The target was a putative restriction endonuclease domain-containing protein from Aquisphaera.

Target sequence: MPDGERHEPIRGRLVEKAAGARSGWVELKLGAAPLAFCEAHDLGWVLPGTTDYRCFSHAAGRVRRPDISFVRKDRPPGGELPEGFSIVPPDLAVEVVSPRDLASELEEKLDDYRAANIPLAWVIYPDSRSAMVYRSDGSMSRVREDEDLPGEHVIPGFRLPLGAILPTASKGPGGSPPAAPGEAAREG

Starting minibinder: MSPRDREAEERLRRYLRQIEELGERMSALVKRHFRGGLSPEELAQILAEGEEIIEEENRIYELIAQ

Predicted starting complex, target first:
Amino acid sequence: MPDGERHEPIRGRLVEKAAGARSGWVELKLGAAPLAFCEAHDLGWVLPGTTDYRCFSHAAGRVRRPDISFVRKDRPPGGELPEGFSIVPPDLAVEVVSPRDLASELEEKLDDYRAANIPLAWVIYPDSRSAMVYRSDGSMSRVREDEDLPGEHVIPGFRLPLGAILPTASKGPGGSPPAAPGEAAREG
Amino acid sequence: MSPRDREAEERLRRYLRQIEELGERMSALVKRHFRGGLSPEELAQILAEGEEIIEEENRIYELIAQ
């Protein structure tokens, strides 16, 4: 039996680092499935976490980089994405939560997305194997592992089983890391 | 610290380095995917490699849980 209790500080770092790979896996799967669907239906662009959005008039100078985003084909003026950063808000913003993310930082991102009238946001929790869907009207829905992430009017006809993008759970400590402070206590 | 405790700590540190390397490999796959221009076969290879990374990470967690 390992000396896990005497090494809890090191074990905590292992969980944090390992969740980074799991978050990346979710990003990879999310990029692959919506990309294929959007290309087949000519709906728009699926963009990576290196995409800068400067579309937040309520907060001068604010830049956000959602882990994944989608912009409808007819949204950019001239029908093409601008180079560099985008003043066109995305139609979908996706955040994939890792243990290094602060709950307050996520809340600020979601506030910015709503203030920018982004119609749909997904927040994926790989560790709890769940997601939340946020809409610009303030409504929200929980998505369980056996349910679908919806495209709604933003990506018409698109549905993605949440379980299909989650990594296989580990039987060890990393398979059930601690829930995010505060928010997870409300859900549990 | 006893020699047994030191050995256990060193083993856990080696696992930490392995986990970090897997995370870096996964990040690289995400970047390759989003650069675009991938054939269906190239995308399948990226997804297969990502799955291998997750399987290896799970094996490391199982070793830690022992």

All structures and effects on binding here were computed, not measured, and may be mistaken.

The first trial put phenylalanine in place of the binder's Tyr15, lysine in place of Glu20 and glutamine in place of Leu22, all in its first helix. Tyr15 had rested on target Leu14, Glu20 had formed a salt bridge with target Lys17, and Leu22 had grazed target Ala21. Predicted binding was greatly reduced, so the starting design stayed. None of the replacements held a steady contact, and putting a positive charge near Lys17 may have contributed.

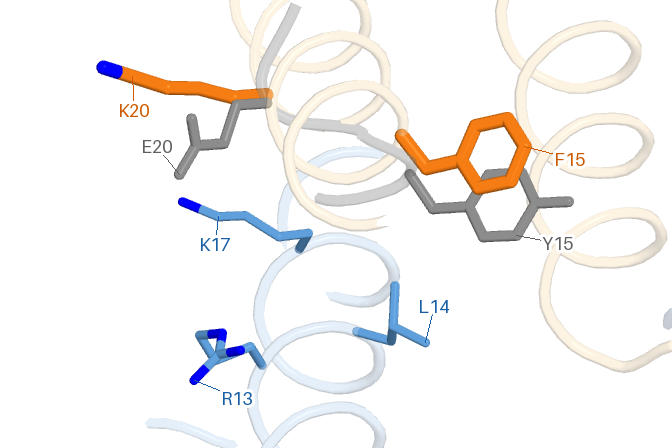
Lysine in place of Glu20 and phenylalanine in place of Tyr15, with old side chains gray, new ones orange, and target Arg13, Leu14 and Lys17 blue. Here and below, any dashes link polar atoms that lie close in one sampled model; a bond that most other predictions lack is treated as absent in the text.

Trial two put leucine in place of Ile19, which lay against target Lys17 and Ala18, and valine in place of His33, which touched target Leu28 and hydrogen-bonded to the backbone of Gly31 and Ala32. Predicted binding improved, making this the best design so far. Leu19 only brushed the target, while Val33 sat against target Leu28 and Ala32. A compact nonpolar group may suit that patch, though neither mutation was tested alone.

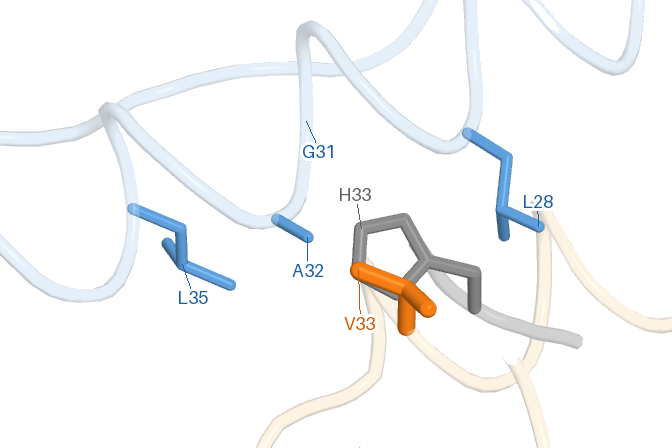
Valine in place of His33, with target Leu28, Gly31, Ala32 and Leu35.

On that new base came aspartate in place of Leu29, another neighbor of target Leu28. It ranked lower and was dropped. Aspartate hardly reached Leu28, probably being too short and polar to cover it.

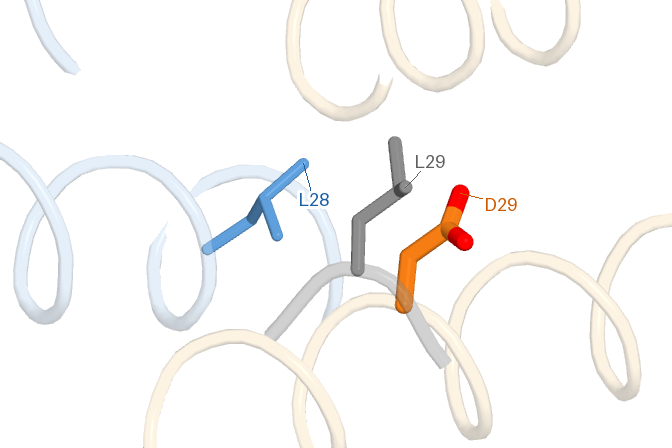
Aspartate in place of Leu29, beside target Leu28.

Trial four changed both helices, with asparagine in place of Gly23 and valine in place of Ile53, each of which had skimmed target Ala21. The pair was predicted to impair binding and was set aside. Asn23 hydrogen-bonded to the target backbone at Lys17 and Ala21, while Val53 made no lasting contact and binder Val30 left target Gly24. Perhaps the new bonds came at the expense of fit.

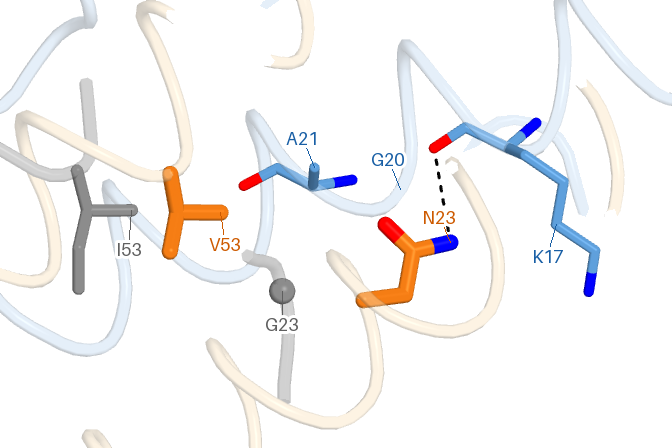
Asparagine in place of Gly23 and valine in place of Ile53, with target Lys17, Gly20 and Ala21.

Next came valine in place of Met26, isoleucine in place of Phe34 and valine in place of Glu57. Met26 had covered target Ala21, Gly24 and Trp25, and Phe34 had nestled among target Gly31, Val46, Leu47, Pro48 and Ile68. Glu57, in the second helix, had paired with target Arg22. Predicted binding was far weaker, and none was kept. Of their old partners, position 26 retained only Gly24 and position 34 only Pro48, and the salt bridge vanished. Lost nonpolar packing was a plausible cause.

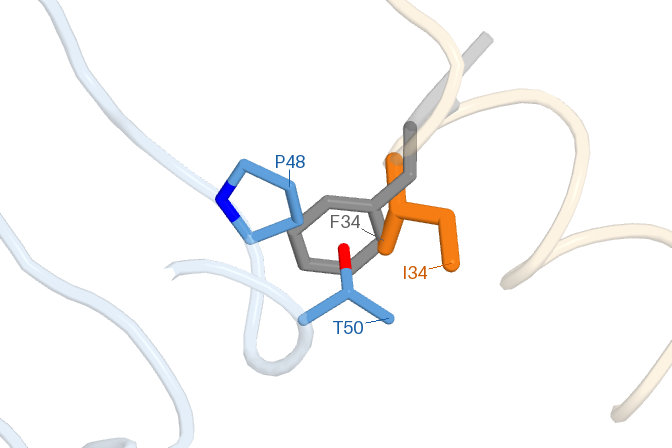
Isoleucine in place of Phe34, with target Pro48 and Thr50 and the old binder laid onto the new pose.

Trial six revisited two of those sites, with lysine in place of Met26, beside target Trp25, and alanine in place of Glu57, beside target Arg22. It ranked far lower and was discarded. The binder could not be placed reliably, leaving no contacts to explain why.

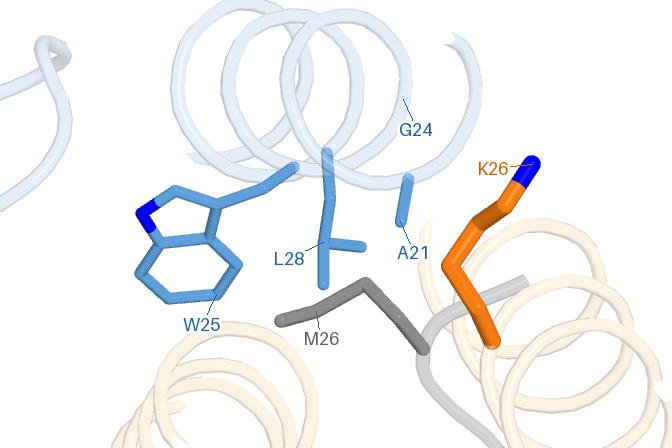
Lysine in place of Met26, with target Ala21, Gly24, Trp25 and Leu28.

Trial seven put leucine in place of Met1, which had no stable partner, serine in place of Glu9, which grazed target His7, and glutamate in place of Leu29, on target Leu28. Predicted binding was sharply reduced, and the set was dropped. Leu1 stayed free, Ser9 brushed target Ile10, and Glu29 still met Leu28. A charge against that leucine may have been costly.

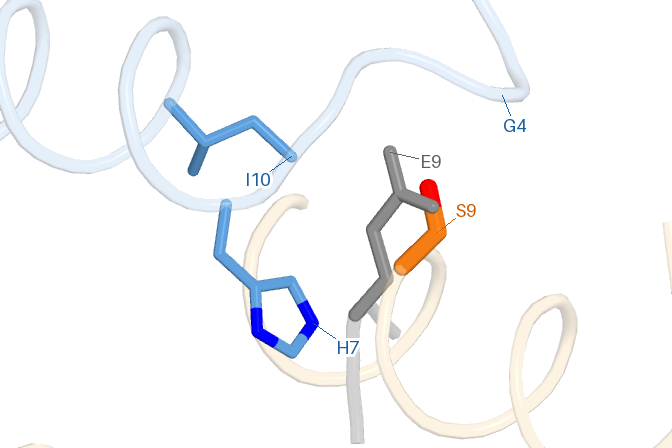
Serine in place of Glu9, with target Gly4, His7 and Ile10.

In the second helix, trial eight put phenylalanine in place of Leu47, which touched target Leu28, and methionine in place of Glu57, the partner of target Arg22. The result was expected to be a weaker binder and was not kept. Phe47 spread across target Leu28, Lys29 and Ala32, and Met57 lay against target Ala18 and Arg22. The added packing may not have repaid the lost polar bonds.

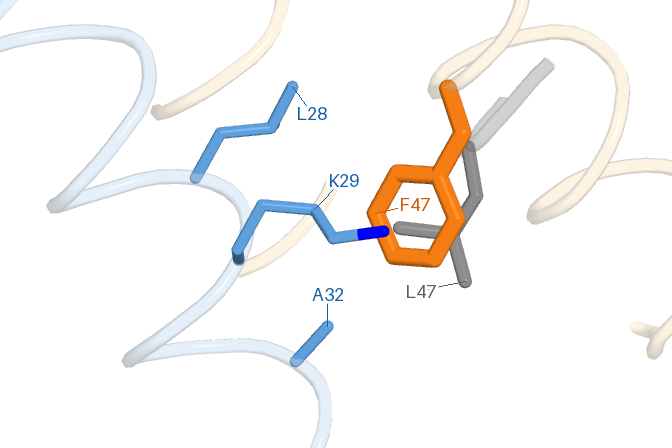
Phenylalanine in place of Leu47, with target Leu28, Lys29 and Ala32.

Trial nine tested glutamine in place of Glu57 alone. Besides its salt bridge, the glutamate had touched target Gly20 and hydrogen-bonded to the backbone of Ala21. This ranked far lower and was rejected. Glutamine merely leaned on target Ala18, so the likely problem was giving up both polar bonds without forming another.

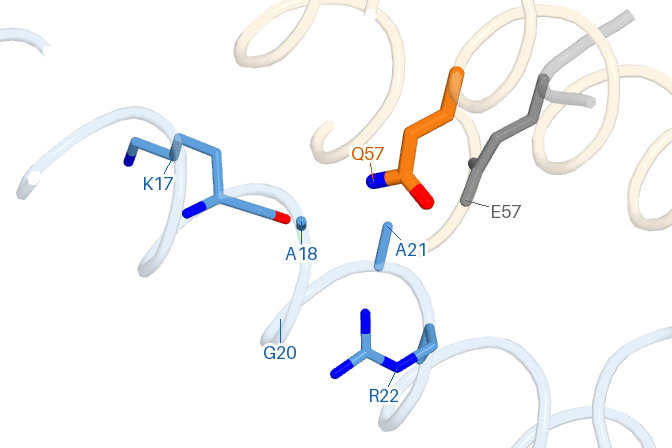
Glutamine in place of Glu57, with target Lys17, Ala18, Gly20, Ala21 and Arg22.

Then came leucine in place of Glu20, which by now only skimmed target Ala19. Predicted binding was reduced, so glutamate stayed. Binder Leu20 and Leu19 both gained packing against target Ala18, so the contacts did not explain the loss.

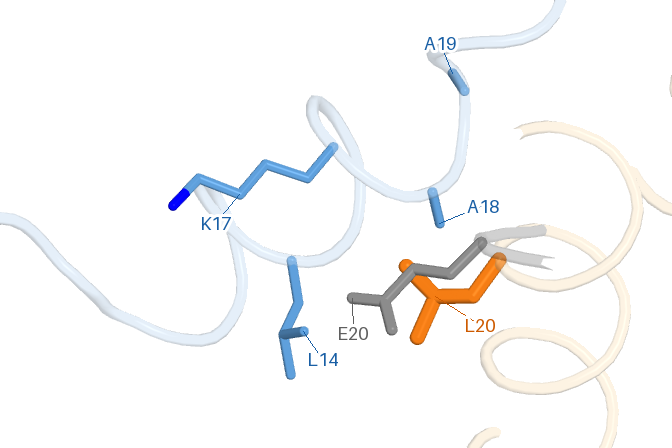
Leucine in place of Glu20, with target Leu14, Lys17, Ala18 and Ala19.

Trial eleven put asparagine in place of Glu57, the residue bonded to target Ala21 and Arg22. Predicted binding was stronger, and this became the best design so far. Asn57 hydrogen-bonded to the backbone of target Ala18 and fitted against Ala18 and Ala21, while binder Leu12 and Leu16 gained contact with target Leu14 and Lys17, respectively. The salt bridge was apparently dispensable. One carbon shorter than glutamine, asparagine probably held its amide at a better distance from the backbone.

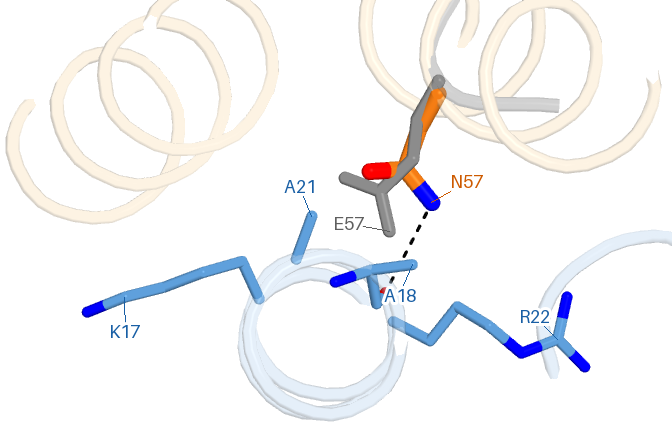
Asparagine in place of Glu57, with target Lys17, Ala18, Ala21 and Arg22 and the old binder laid onto the new pose.

With Asn57 carried forward, trial twelve put glutamine in place of Leu16, which lay along target Arg13, Leu14 and Lys17, and leucine in place of Phe34, in the patch around target Pro48. It ranked much lower, and both were dropped. Gln16 lost target Arg13, and Leu34 lost target Val46, Leu47 and Ile68. Reaching those strand residues may take an aromatic ring.

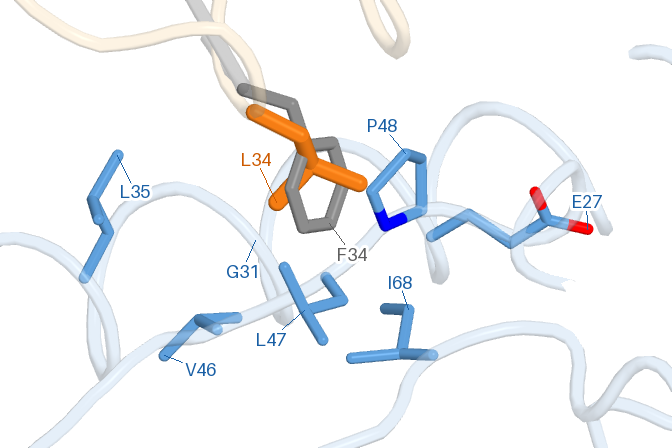
Leucine in place of Phe34, with target residues including Gly31, Val46, Leu47, Pro48 and Ile68.

Trial thirteen combined phenylalanine in place of Leu47, on target Leu28, with tyrosine in place of Ile54, on target Arg22, Trp25 and Pro167. Predicted binding was weaker, and neither was retained. Phe47 again widened its reach and Tyr54 kept the same partners, but binder Asn58 lost its hold on target Thr168 and Ser170. The extra bulk may have shifted the second helix.

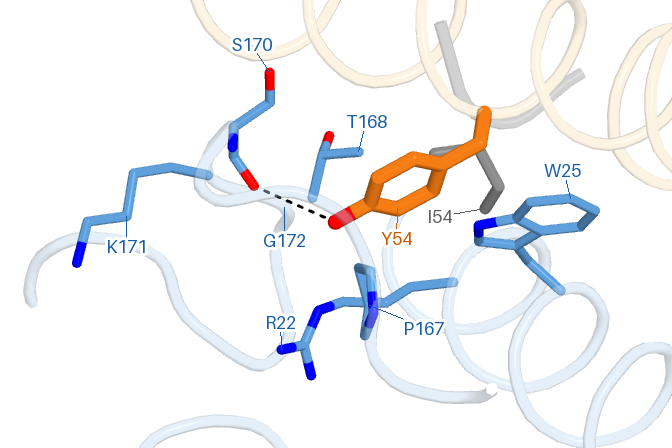
Tyrosine in place of Ile54, with target residues including Arg22, Trp25, Pro167, Thr168 and Ser170.

Next were methionine in place of Leu12, which touched target His7, Ile10 and Leu14, and threonine in place of Val33, which touched target Leu28, Gly31 and Ala32. The pair ranked lower and was left behind. Met12 lost His7 and Thr33 kept only Ala32, suggesting looser packing at two points along the first helix.

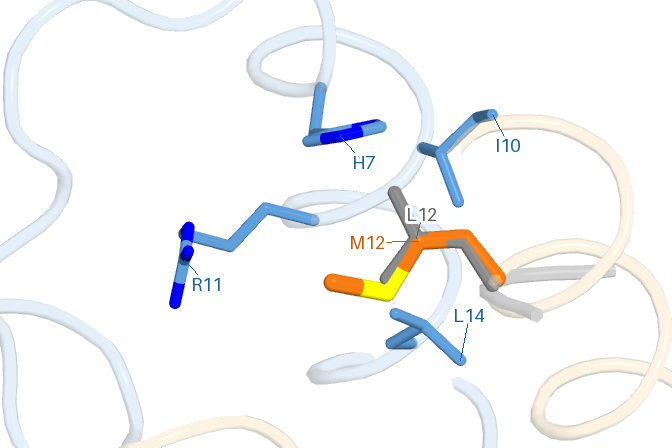
Methionine in place of Leu12, with target His7, Ile10, Arg11 and Leu14.

Trial fifteen put glutamate in place of Leu16, tyrosine in place of Gly50 and aspartate in place of Asn57. Leu16 had lain along target Arg13, Leu14 and Lys17, Gly50 had grazed target Trp25 and Leu28, and Asn57 had bonded to target Ala18. The set was predicted to impair binding severely and was discarded. No dependable arrangement emerged, so crowding by tyrosine or burial of the new charges remained guesses.

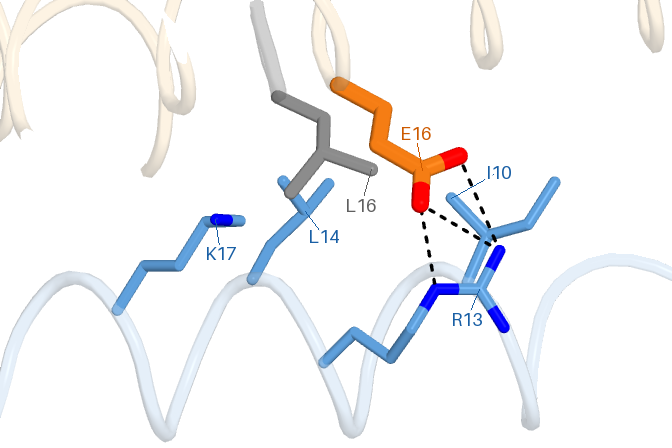
Glutamate in place of Leu16, with target Ile10, Arg13, Leu14 and Lys17.

Trial sixteen tested valine in place of Leu12, against target His7, Ile10 and Leu14. Predicted binding was essentially unchanged, and leucine stayed. Valine reached only Ile10, but binder Val30 regained target Gly24 and the binder's Arg13 moved away from the target's Arg13, which may have compensated.

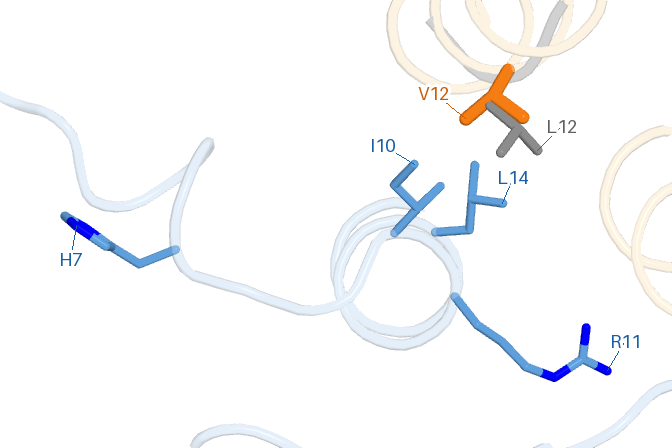
Valine in place of Leu12, with target His7, Ile10, Arg11 and Leu14.

Trial seventeen put lysine in place of Ala8, arginine in place of Tyr61 and alanine in place of Ile64. Ala8 had lacked a steady partner, Tyr61 had rested on target Val15 and Ala18, and Ile64 had touched target Leu14 while its backbone bonded to target Arg11. This was expected to be a stronger binder and became the best design so far. Ala64 kept the backbone bond and Arg61 still met Ala18, but Lys8 and Arg61 sat near like charges, target Arg11 and Arg22. These contacts offered no clear reason for the gain.

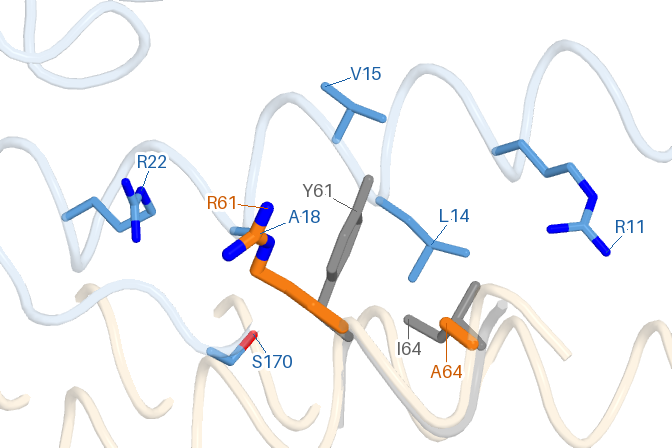
Arginine in place of Tyr61 and alanine in place of Ile64, with target Arg11, Leu14, Val15, Ala18, Arg22 and Ser170.

Trial eighteen put glutamine in place of Glu9, which now lay against target Arg6 and Ile10. It ranked about the same, so glutamate stayed. Glutamine only brushed Ile10, suggesting that those contacts mattered little.

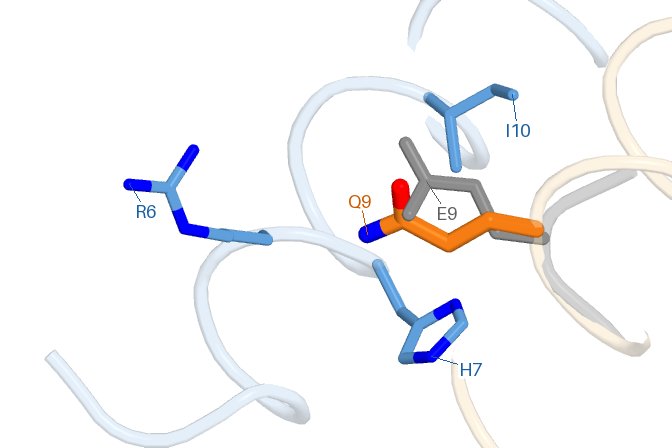
Glutamine in place of Glu9, with target Arg6, His7 and Ile10.

The overall best was therefore the design from trial seventeen, carrying Lys8, Leu19, Val33, Asn57, Arg61 and Ala64. It ranked far higher than the start, and its interface was predicted with confidence.

Final sequence: MSPRDREKEERLRRYLRQLEELGERMSALVKRVFRGGLSPEELAQILAEGEEIIEENNRIRELAAQ

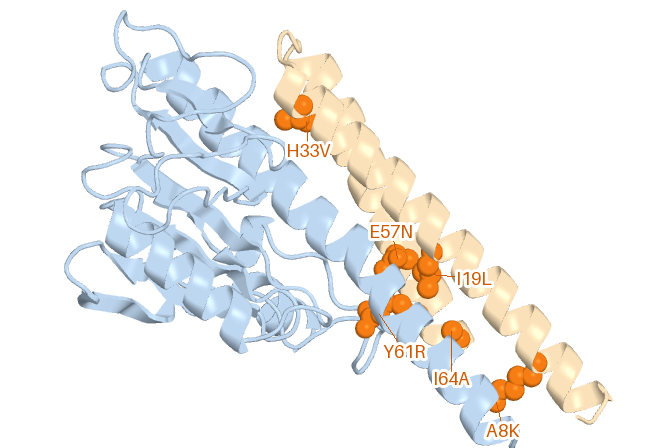
The whole final complex, with the target pale blue, the binder pale orange and side chains that differ from the start as orange spheres.

So what did this target want from a binder? The predictions favored a largely nonpolar face: binder Leu12, Leu16 and Leu19 around target Leu14, Met26 and Ile54 on target Trp25, and Leu29, Val30, Val33, Ile46 and Leu47 around target Leu28. Position 12 also tolerated valine. At position 34, phenylalanine reached target strands that leucine and isoleucine missed. Among polar contacts, the predictions favored a short, neutral asparagine at 57, bonded to the backbone of target Ala18, and the best design also kept Asn58 bonded to target Thr168.

The clearest things to avoid were aspartate at binder position 29, glutamine at 57 and leucine at 20, each predicted to impair binding alone. Charges at 16 or 26, smaller residues at 34 and aromatic bulk at 47, 50 or 54 also appeared in lower-ranking designs, but only alongside other mutations, so those cautions were less certain.